# Side-chain changes in a minibinder against a creatininase family protein

The target was a creatininase family protein from Thermoprotei, and the binder was a 78-residue helical miniprotein.

Target sequence: MESYLWRELSWKEFEEICGGGECFSVIPCGSIEQHGYHLPLGTDLHIAVSLAKKAVEEAWKAGYKVLLLEPIPIGVSDMWSGNPGTLWIPLEVFIAYVKEYVLSVFRNNIKRVIVINSHGGNADPLKVALKSATSSLDPSYRAYLINYWEFVGDVIDSMFSNRFFHADEVETSIASSLGLGVKIPGKEIPYEHIKRPYSDEWHSLSLSKRPRVYFFYREGARLEVGAFNEPGRYSVEGGEAVVRAFIDRFLALLRDIRENRL

Starting binder: GFDFSDDLVAHFKKHPYALEAMLRSAKRYAREGETLEEFMDEVRRTRAFANNPEAQRMFAKYFLGEVSDAEVAAAQRR

Computed backbone of the complex, before any changes:
């Protein structure tokens, strides 16, 4: 039985599957960082890997030649460094590593690389890395970035009343639907009761609203809890809806790429 | 039974994932012995349905067993 896992193929099997230049590859990108009291440090990594695996499985069943690559397990997470257990990579090292990883994939005649990212702090560095990786190649080599909260943002917004930010109702719903155990039983999950750290006029924590200004400073102050926005209201079925939408749209994206000869 | 208006059908087609999630939640709430009131709190907190009284009435009847999966599926096919 053929595997969709790149690491499980022999070089000869890989050549037989992908030698015609028609394969897609998928790189999950996550993080190891604090997620309040109720979710494990590996929540982002688990979400990225789980979404990617489910999406690739369905793509494979639908007849696409899509291989799943090893995840990028540690990201740009210094904004959470004040709480024990957070791991993070300096920005420039992360960009360079991702660029070289993607270039290595391209050198195998894989012309379509899709990164599925679960961590907000990775989003801009990934754009830089992917643009840099493609900038000197024939235009037929293309990289695609999926930040999952953008990819299915309308479904998240239709489903949940709280804003998606961190270790909150939304993320806890998605994580639990993907098999992560919520470590606090019941609905009384501690979270930060801090009023918004930013004015909504200039910068919003809402995933559906673009900020008027981006601002930067040295982050990483220790938080008492590290979760936000009522994680106790999580819904497994709400998370399952987001995951289903993700898979459906991933398949639609693959079809559009193939038909548009991208 | 429930009379699905054209507006409600269009709304459910706009929010197909939220609809599916809420139907599954209704079944779980009922199976776990939760009350209609507890289920309807989740419906009202779901942004797609918070301001849609017709949808809320449909979900209440669904929880109570007065609207079937077949009826909802038929409405979705309209």
């Amino acid at each position: 039985m053929e595997s969709y896992l790149w690491r499980e193929l022999s070089w000869k099997e890989f050549e037989e599957i992908c030698g015609g230049g028609e394969c897609f590859s998928v790189i999950p990108c996550g993080s190891i960082e604090q997620h309040g009291y109720h979710l494990p440090l590996g929540t982002d990594l688990h979400i990225a890997v789980s979404l990617a695996k489910k999406a690739v499985e369905e793509a494979w069943k639908a007849g696409y030649k899509v291989l799943l690559l090893e995840p990028i397990p540690i990201g740009v997470s210094d904004m959470w460094s004040g709480n024990p257990g957070t791991l993070w990579i300096p920005l420039e090292v992360f960009i360079a590593y991702v660029k070289e990883y993607v270039l290595s994939v391209f050198r195998n005649n894989i012309k379509r690389v899709i990164v599925i990212n679960s961590h907000g702090g990775n989003a801009d560095p990934l754009k830089v890395a992917l643009k840099s990786a493609t900038s000197s190649l024939d235009p037929s080599y293309r990289a695609y970035l999926i930040n999952y909260w953008e990819f299915v943002g309308d479904v998240i917004d239709s489903m949940f009343s709280n804003r998606f930010f961190h270790a909150d109702e939304v993320e806890t719903s998605i994580a639990s639907s993907l098999g992560l155990g919520v470590k606090i039983p019941g609905k009384e999950i501690p979270y930060e009761h801090i009023k918004r750290p930013y004015s909504d006029e200039w910068h919003s924590l809402s995933l559906s609203k673009r900020p008027r200004v981006y601002f930067f400073y040295r982050e990483g102050a220790r938080l008492e809890v590290g979760a936000f926005n009522e994680p106790g209201r999580y819904s497994v079925e709400g998370g399952e809806a987001v995951v289903r939408a993700f898979i459906d749209r991933f398949l639609a994206l693959l079809r559009d790429i193939r038909e548009n000869r991208l | 039974g429930f009379d699905f208006s054209d507006d409600l059908v269009a709304h459910f087609k706009k929010h197909p994932y939220a609809l599916e999630a809420m139907l599954r939640s209704a079944k779980r709430y009922a199976r776990e012995g939760e009350t209609l009131e507890e289920f309807m709190d989740e419906v009202r907190r779901t942004r797609a349905f918070a301001n849609n009284p017709e949808a809320q009435r449909m979900f209440a009847k669904y929880f109570l067993g007065e609207v079937s999966d077949a009826e909802v599926a038929a409405a979705q096919r309209r």

The target site comprised a helix and loop spanning Val155 to Arg163, the nearby Glu169, and a loop and helix between Glu230 and Asp248. Below, residues numbered up to 78 are the binder's, and all higher numbers are the target's. All structures and binding effects were computed rather than measured, and may be mistaken.

## Leucine in place of His11, glutamate in place of Ser25

With leucine in place of His11 and glutamate in place of Ser25, predicted binding was much weaker than for the starting design. Ser25, in helix 2, had hydrogen-bonded to target Glu237, whereas His11 in helix 1 had no stable contact. The variant could not be placed reliably, so repulsion between the glutamates was only an inference.

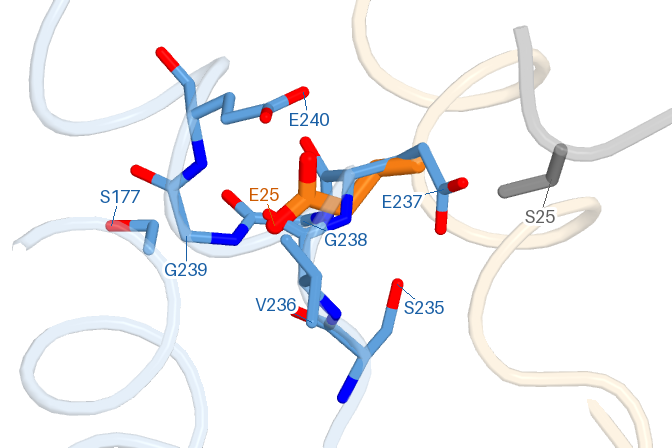
Glutamate (orange) in place of Ser25 (gray), overlaid on the earlier pose, with target residues including Ser235, Glu237 and Glu240 in blue. Only one of the repeated predictions is pictured each time, with dashes for its possible hydrogen bonds; the text goes by what most predictions agree on, which may be fewer bonds.

## Isoleucine in place of Val9, glutamate in place of Ser25

Isoleucine in place of Val9, with glutamate in place of Ser25, was predicted to impair binding severely. Val9 in helix 1 had no lasting target contact, and again no dependable pose emerged. The shared glutamate was the likelier cause.

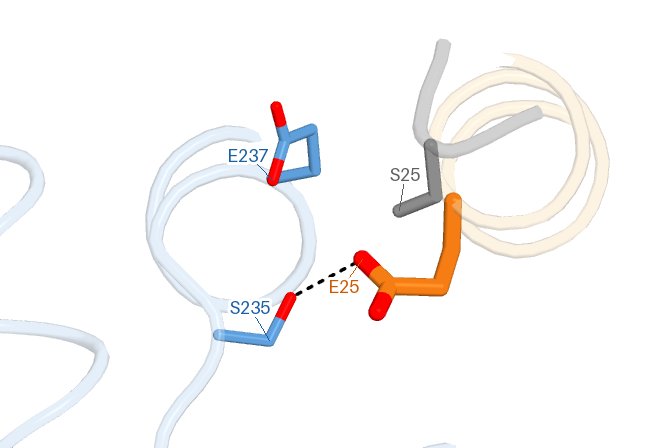
Glutamate in place of Ser25, with target Ser235 and Glu237.

## Glutamate in place of Ser25, alanine in place of Arg28

Glutamate in place of Ser25 and alanine in place of Arg28 gave much weaker predicted binding. The pair added an acid near target Glu237 while removing the arginine that had formed a salt bridge to it. The resulting binding mode was uncertain.

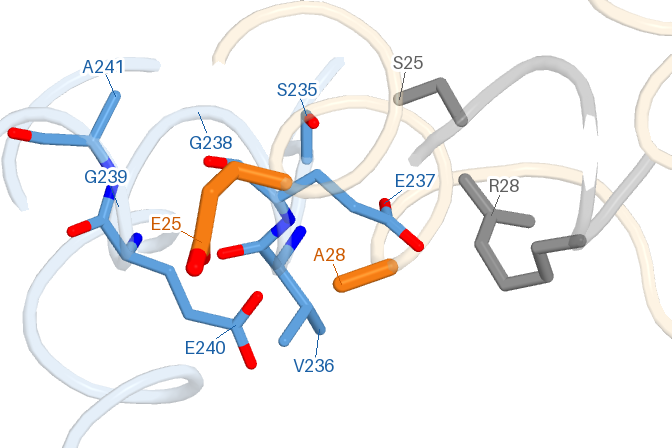
Glutamate in place of Ser25 and alanine in place of Arg28, overlaid on the earlier pose near target Ser235 to Ala241.

## Leucine in place of His11, valine in place of Ala18, glutamate in place of Ser25

Leucine in place of His11, valine in place of Ala18 and glutamate in place of Ser25 were together predicted to impair binding greatly. Ala18 in helix 2 had only grazed target Ser158 and Met159. With Glu25 present and no trustworthy pose, the valine could not be judged.

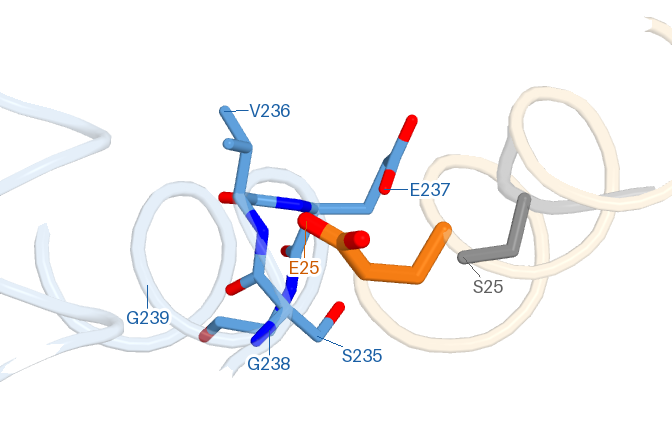
Glutamate in place of Ser25, overlaid on the earlier pose near target Ser235 to Gly239.

## Tryptophan in place of Tyr17, threonine in place of Ser25, isoleucine in place of Thr46

With tryptophan in place of Tyr17, threonine in place of Ser25 and isoleucine in place of Thr46, predicted binding was weaker. Trp17 in helix 2 still lay against target Val155, Arg244, Ala245 and Asp248, but lacked tyrosine's hydrogen bond to Asp248. Thr25 lost serine's bond to Glu237, while loop residue Ile46 preserved the contact with Met159. Either lost bond may have contributed.

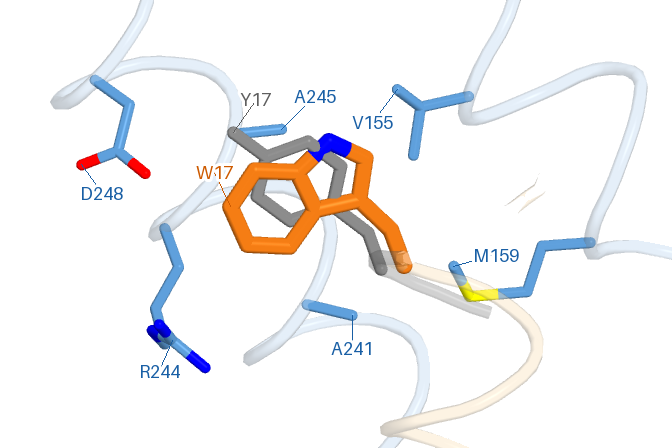
Tryptophan in place of Tyr17, with target Val155, Arg244, Ala245 and Asp248.

## Glutamine in place of Tyr29, lysine in place of Glu34, arginine in place of Glu42

Glutamine in place of Tyr29, lysine in place of Glu34 and arginine in place of Glu42 were predicted to improve binding, and this variant became the current lead. Glu42 in helix 3 had hydrogen-bonded to target Ser235. Arg42 rested against that serine, formed a salt bridge with Glu169 and bonded to the backbone of Arg233 and Tyr234. Its reach and positive charge plausibly helped, although positions 29 and 34 could have contributed without steady contacts.

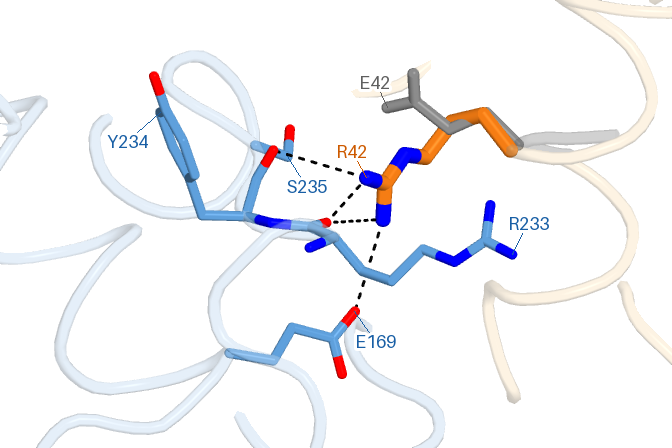
Arginine in place of Glu42, with target Glu169, Arg233, Tyr234 and Ser235.

## Glutamate in place of Lys34 and Arg42

Restoring glutamate in place of both Lys34 and Arg42 made predicted binding much weaker than the current lead's. Glu42 held no stable contact, forfeiting the Glu169 salt bridge and the backbone bonds. Gln29 remained, so it seemed insufficient to explain the preceding gain.

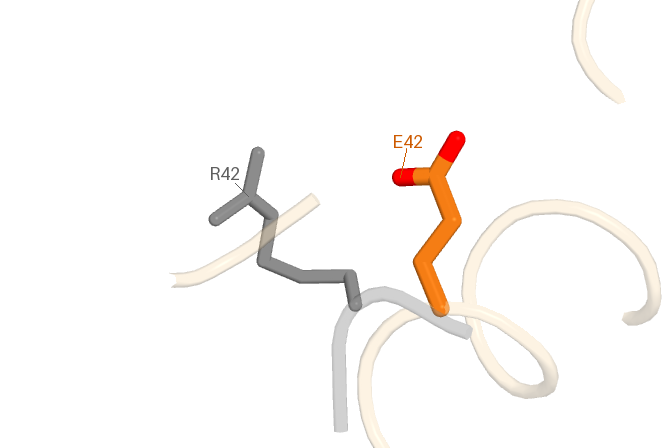
Glutamate in place of Arg42, with the earlier binder overlaid on the new pose and no target residue near enough to draw.

## Valine in place of Ala18, asparagine in place of Gln56

With valine in place of Ala18 and asparagine in place of Gln56, predicted binding was stronger, and both changes were carried forward. Ala18 had contacted target Met159, whereas the larger valine also reached Ser158, and neighbouring Tyr17 gained contact with Ala241. Position 56 in helix 4 had no steady target partner, making fuller packing the likelier explanation.

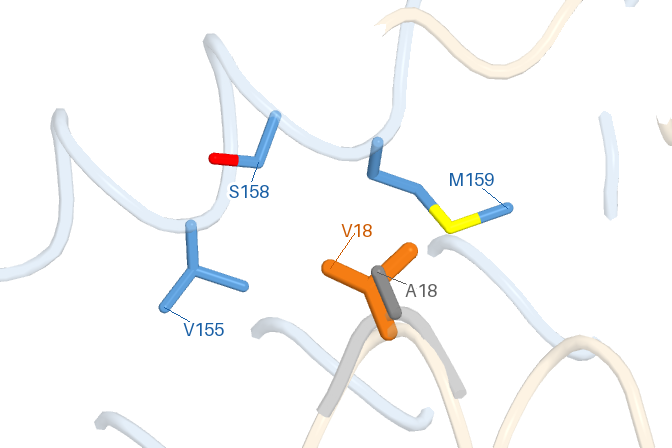
Valine in place of Ala18, with target Val155, Ser158 and Met159.

## Aspartate in place of His15, tyrosine in place of Arg45

Aspartate in place of His15 and tyrosine in place of Arg45 left predicted binding essentially unchanged, and neither was kept. Arg45 in helix 3 had formed salt bridges with target Glu169 and Glu230. Tyr45 instead lay against Glu169 and hydrogen-bonded to Asn162 and Glu230, retaining the backbone bond to Ser161. Loop residue Asp15 added a bond to Ser158. Gains and losses may have cancelled.

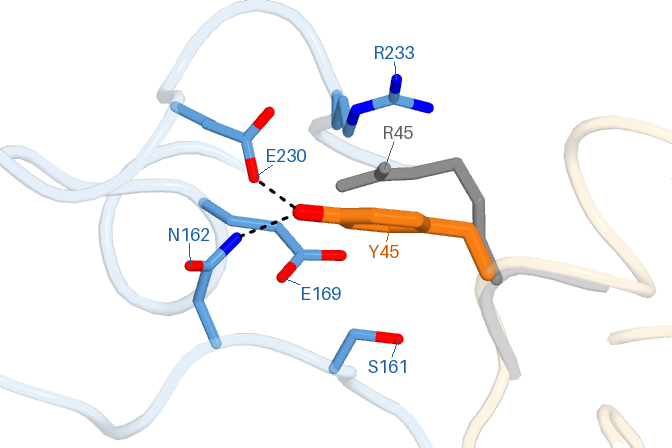
Tyrosine in place of Arg45, with target Ser161, Asn162, Glu169, Glu230 and Arg233.

## Glutamate in place of Ser25, alanine in place of Arg28, tyrosine in place of Phe39

Glutamate in place of Ser25, alanine in place of Arg28 and tyrosine in place of Phe39 were predicted to impair binding sharply. Glu25 hydrogen-bonded to target Ser235 but sat close to Glu237, which had lost its salt bridge with Arg28. This supported the repulsion inferred earlier. Neither residue at position 39 engaged the target consistently.

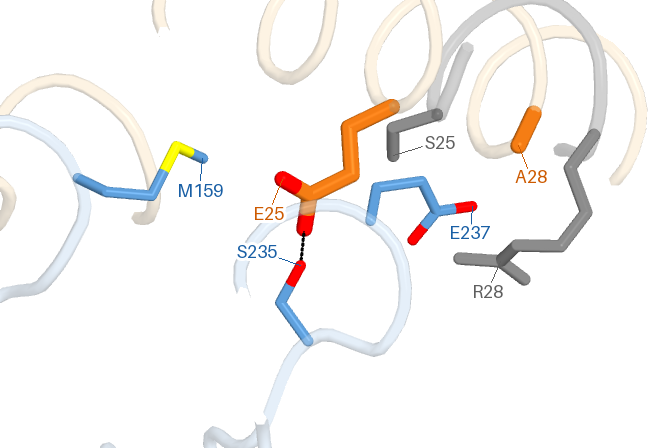
Glutamate in place of Ser25 and alanine in place of Arg28, with target Met159, Ser235 and Glu237.

## Threonine in place of Val18, phenylalanine in place of Met58

Threonine in place of Val18 and phenylalanine in place of Met58 gave stronger predicted binding, making this variant the current lead. Threonine, shaped much like valine, kept the contacts with target Ser158 and Met159 and added a hydrogen bond to Ser158. That bond offered a plausible explanation, but an indirect effect of Phe58, in helix 4 outside the interface, remained possible.

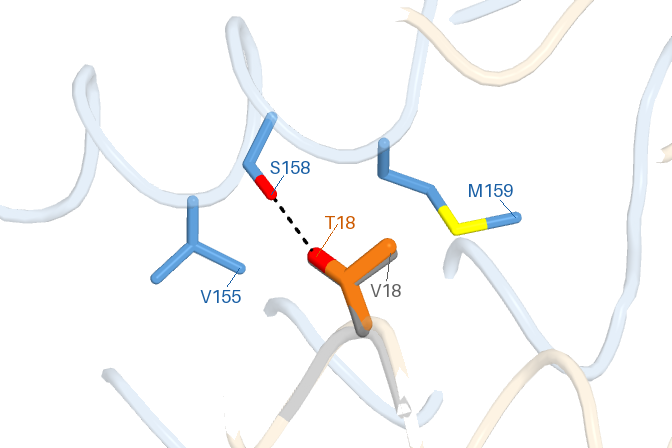
Threonine in place of Val18, with target Val155, Ser158 and Met159.

## Glutamate in place of His15, tryptophan in place of Tyr17

Glutamate in place of His15 and tryptophan in place of Tyr17 were predicted to impair binding. Glu15 kept the hydrogen bond that His15 now made to target Ser158, and Trp17 bonded to Asp248 while reaching Ala241 and Arg249. Thr18 lost its packing against Ser158, but the contacts did not clearly explain the result.

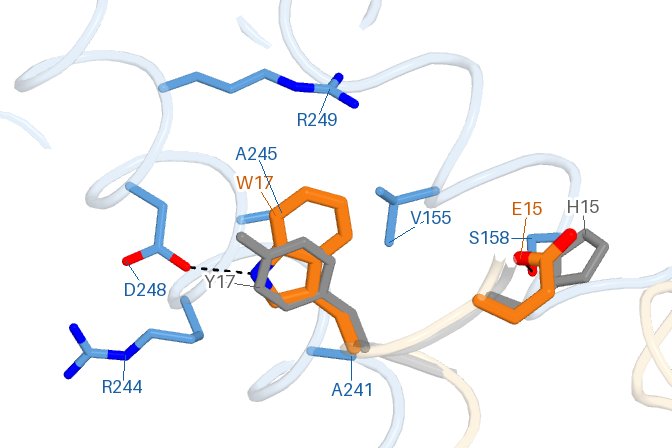
Glutamate in place of His15 and tryptophan in place of Tyr17, with target residues including Ser158, Ala241, Asp248 and Arg249.

## Glutamine in place of Thr18, tyrosine in place of Ala21

With glutamine in place of Thr18 and tyrosine in place of Ala21, predicted binding was far weaker. Gln18 still bonded to target Ser158, and Tyr21 extended beyond alanine's contacts with Met159 and Glu237 to Ser235 and Gly238. However, His15, Ser25 and Arg42 each lost an interaction, suggesting that the bulkier pair disturbed the seating of helix 2.

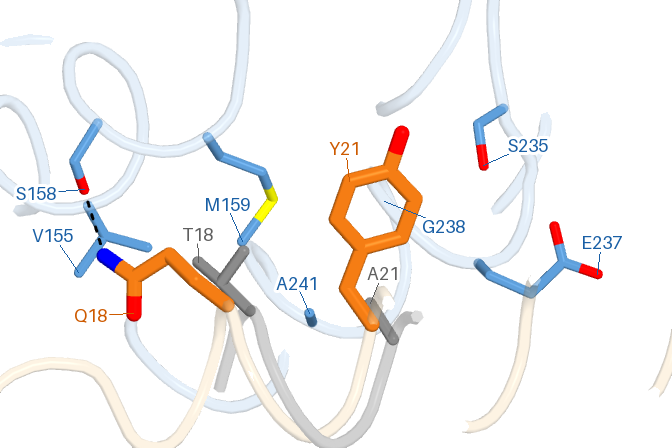
Glutamine in place of Thr18 and tyrosine in place of Ala21, with target residues including Ser158, Met159, Ser235 and Glu237.

## Glutamine in place of Tyr17, glutamate in place of Arg45

Glutamine in place of Tyr17 and glutamate in place of Arg45 were predicted to impair binding severely. Of the aromatic ring's partners, Gln17 retained only target Val155. Glu45 paired with Arg233, but the salt bridges to Glu169 and Glu230 disappeared, as did the one between binder Asp41 and Arg233. Both changes may have been costly.

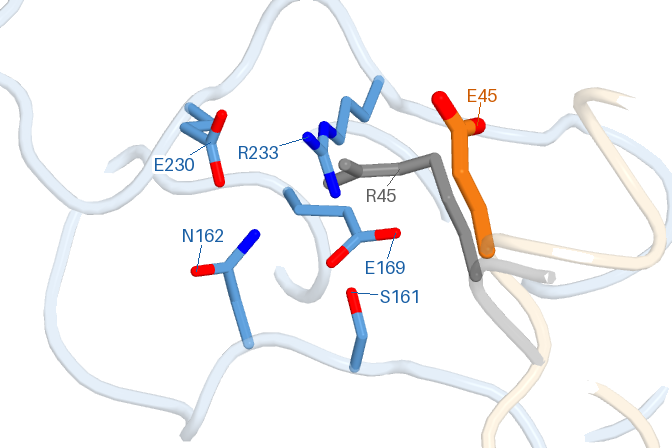
Glutamate in place of Arg45, with target Ser161, Asn162, Glu169, Glu230 and Arg233.

## Leucine in place of Ser25, histidine in place of Arg47, threonine in place of Ala48

Leucine in place of Ser25, histidine in place of Arg47 and threonine in place of Ala48 gave weaker predicted binding. Leu25 and Thr48 preserved their predecessors' contacts. In the loop after helix 3, Arg47's side chain had bonded to the backbone of target Asp157, Phe160 and Ser161, of which the shorter histidine kept only the Asp157 bond. This probably contributed, along with the loss of Arg42's salt bridge to Glu169.

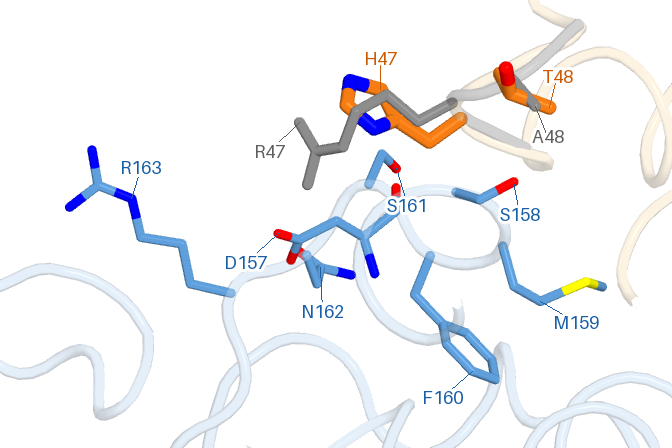
Histidine in place of Arg47 and threonine in place of Ala48, with target Asp157 to Arg163.

## Serine in place of Arg42, tyrosine in place of Arg47

With serine in place of Arg42 and tyrosine in place of Arg47, predicted binding was weaker. Ser42 had no lasting target contact, and Tyr47 merely rested on Asp157, without arginine's hydrogen bonds. Arg45 also lost its links to Ser161 and Glu230, suggesting an interdependent polar network.

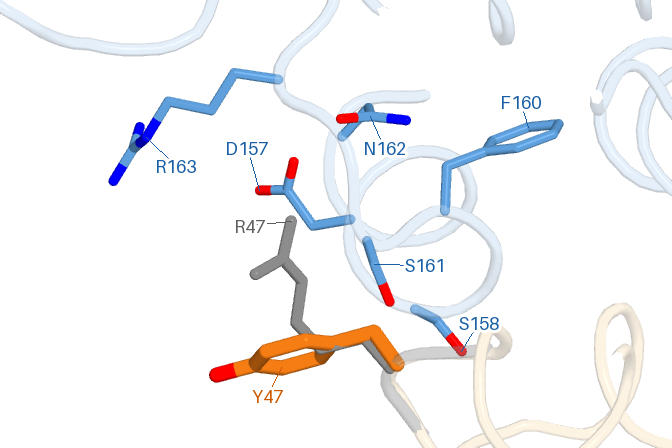
Tyrosine in place of Arg47, with target residues including Asp157, Phe160 and Ser161.

## Phenylalanine in place of Tyr17, histidine in place of Arg47

Phenylalanine in place of Tyr17 and histidine in place of Arg47 were predicted to impair binding. Phe17 preserved the ring contacts but had no hydroxyl for target Asp248, while His47 lacked the bonds to Phe160 and Ser161. The two effects could not be separated.

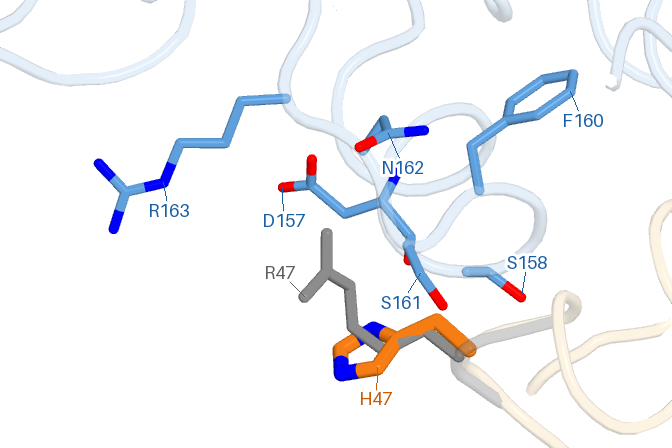
Histidine in place of Arg47, with target residues including Asp157, Ser158, Phe160 and Ser161.

## Alanine in place of Thr18, glutamate in place of Lys34

Alanine in place of Thr18 and glutamate in place of Lys34 made predicted binding much weaker. Ala18 only brushed target Ser158 and Met159, losing threonine's hydrogen bond, and the salt bridges of binder Asp41 and Arg42 disappeared. Loop residue Glu34 made no stable contact, but its charge may have been unfavorable toward this acid-rich site.

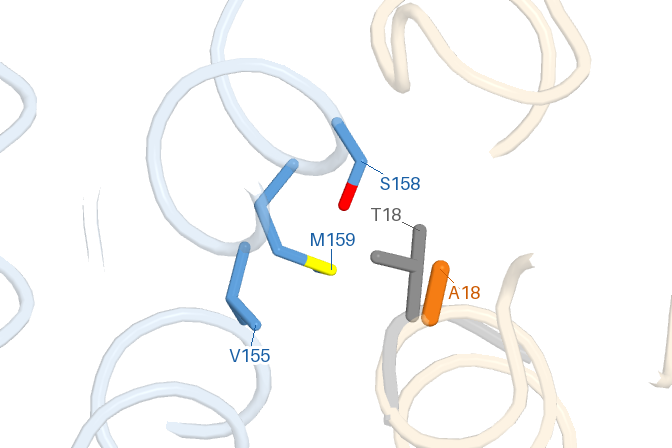
Alanine in place of Thr18, with target Val155, Ser158 and Met159.

## The final design and what the predictions favor

The best design carried Thr18, Gln29, Lys34, Arg42, Asn56 and Phe58, and its predicted binding was much stronger than the starting binder's.

Final binder: GFDFSDDLVAHFKKHPYTLEAMLRSAKRQAREGKTLEEFMDRVRRTRAFANNPEANRFFAKYFLGEVSDAEVAAAQRR

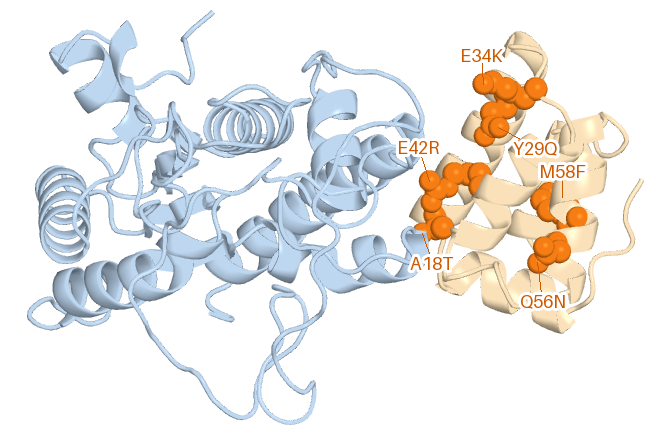
The final complex, with the target pale blue, the binder pale orange and side chains that differ from the start as orange spheres.

Because every variant combined changes, preferences at single positions remain inferences. Along binder helix 2, the predictions favor tyrosine at 17, covering target Val155, Arg244 and Ala245 and bonding to Asp248. They favor a compact branched residue at 18, preferably threonine, against Ser158 and Met159, small residues at 21 and 25, and arginine at 28 facing Glu237. Further along, they favor arginine at 42 for Glu169, arginine or possibly tyrosine at 45 for Glu169 and Glu230, and arginine at 47 for the target backbone from Asp157 to Ser161. They disfavor glutamate at 25 most consistently, along with glutamate at 34, 42 or 45, added bulk at 18 and 21, and replacement of Tyr17 or Arg47.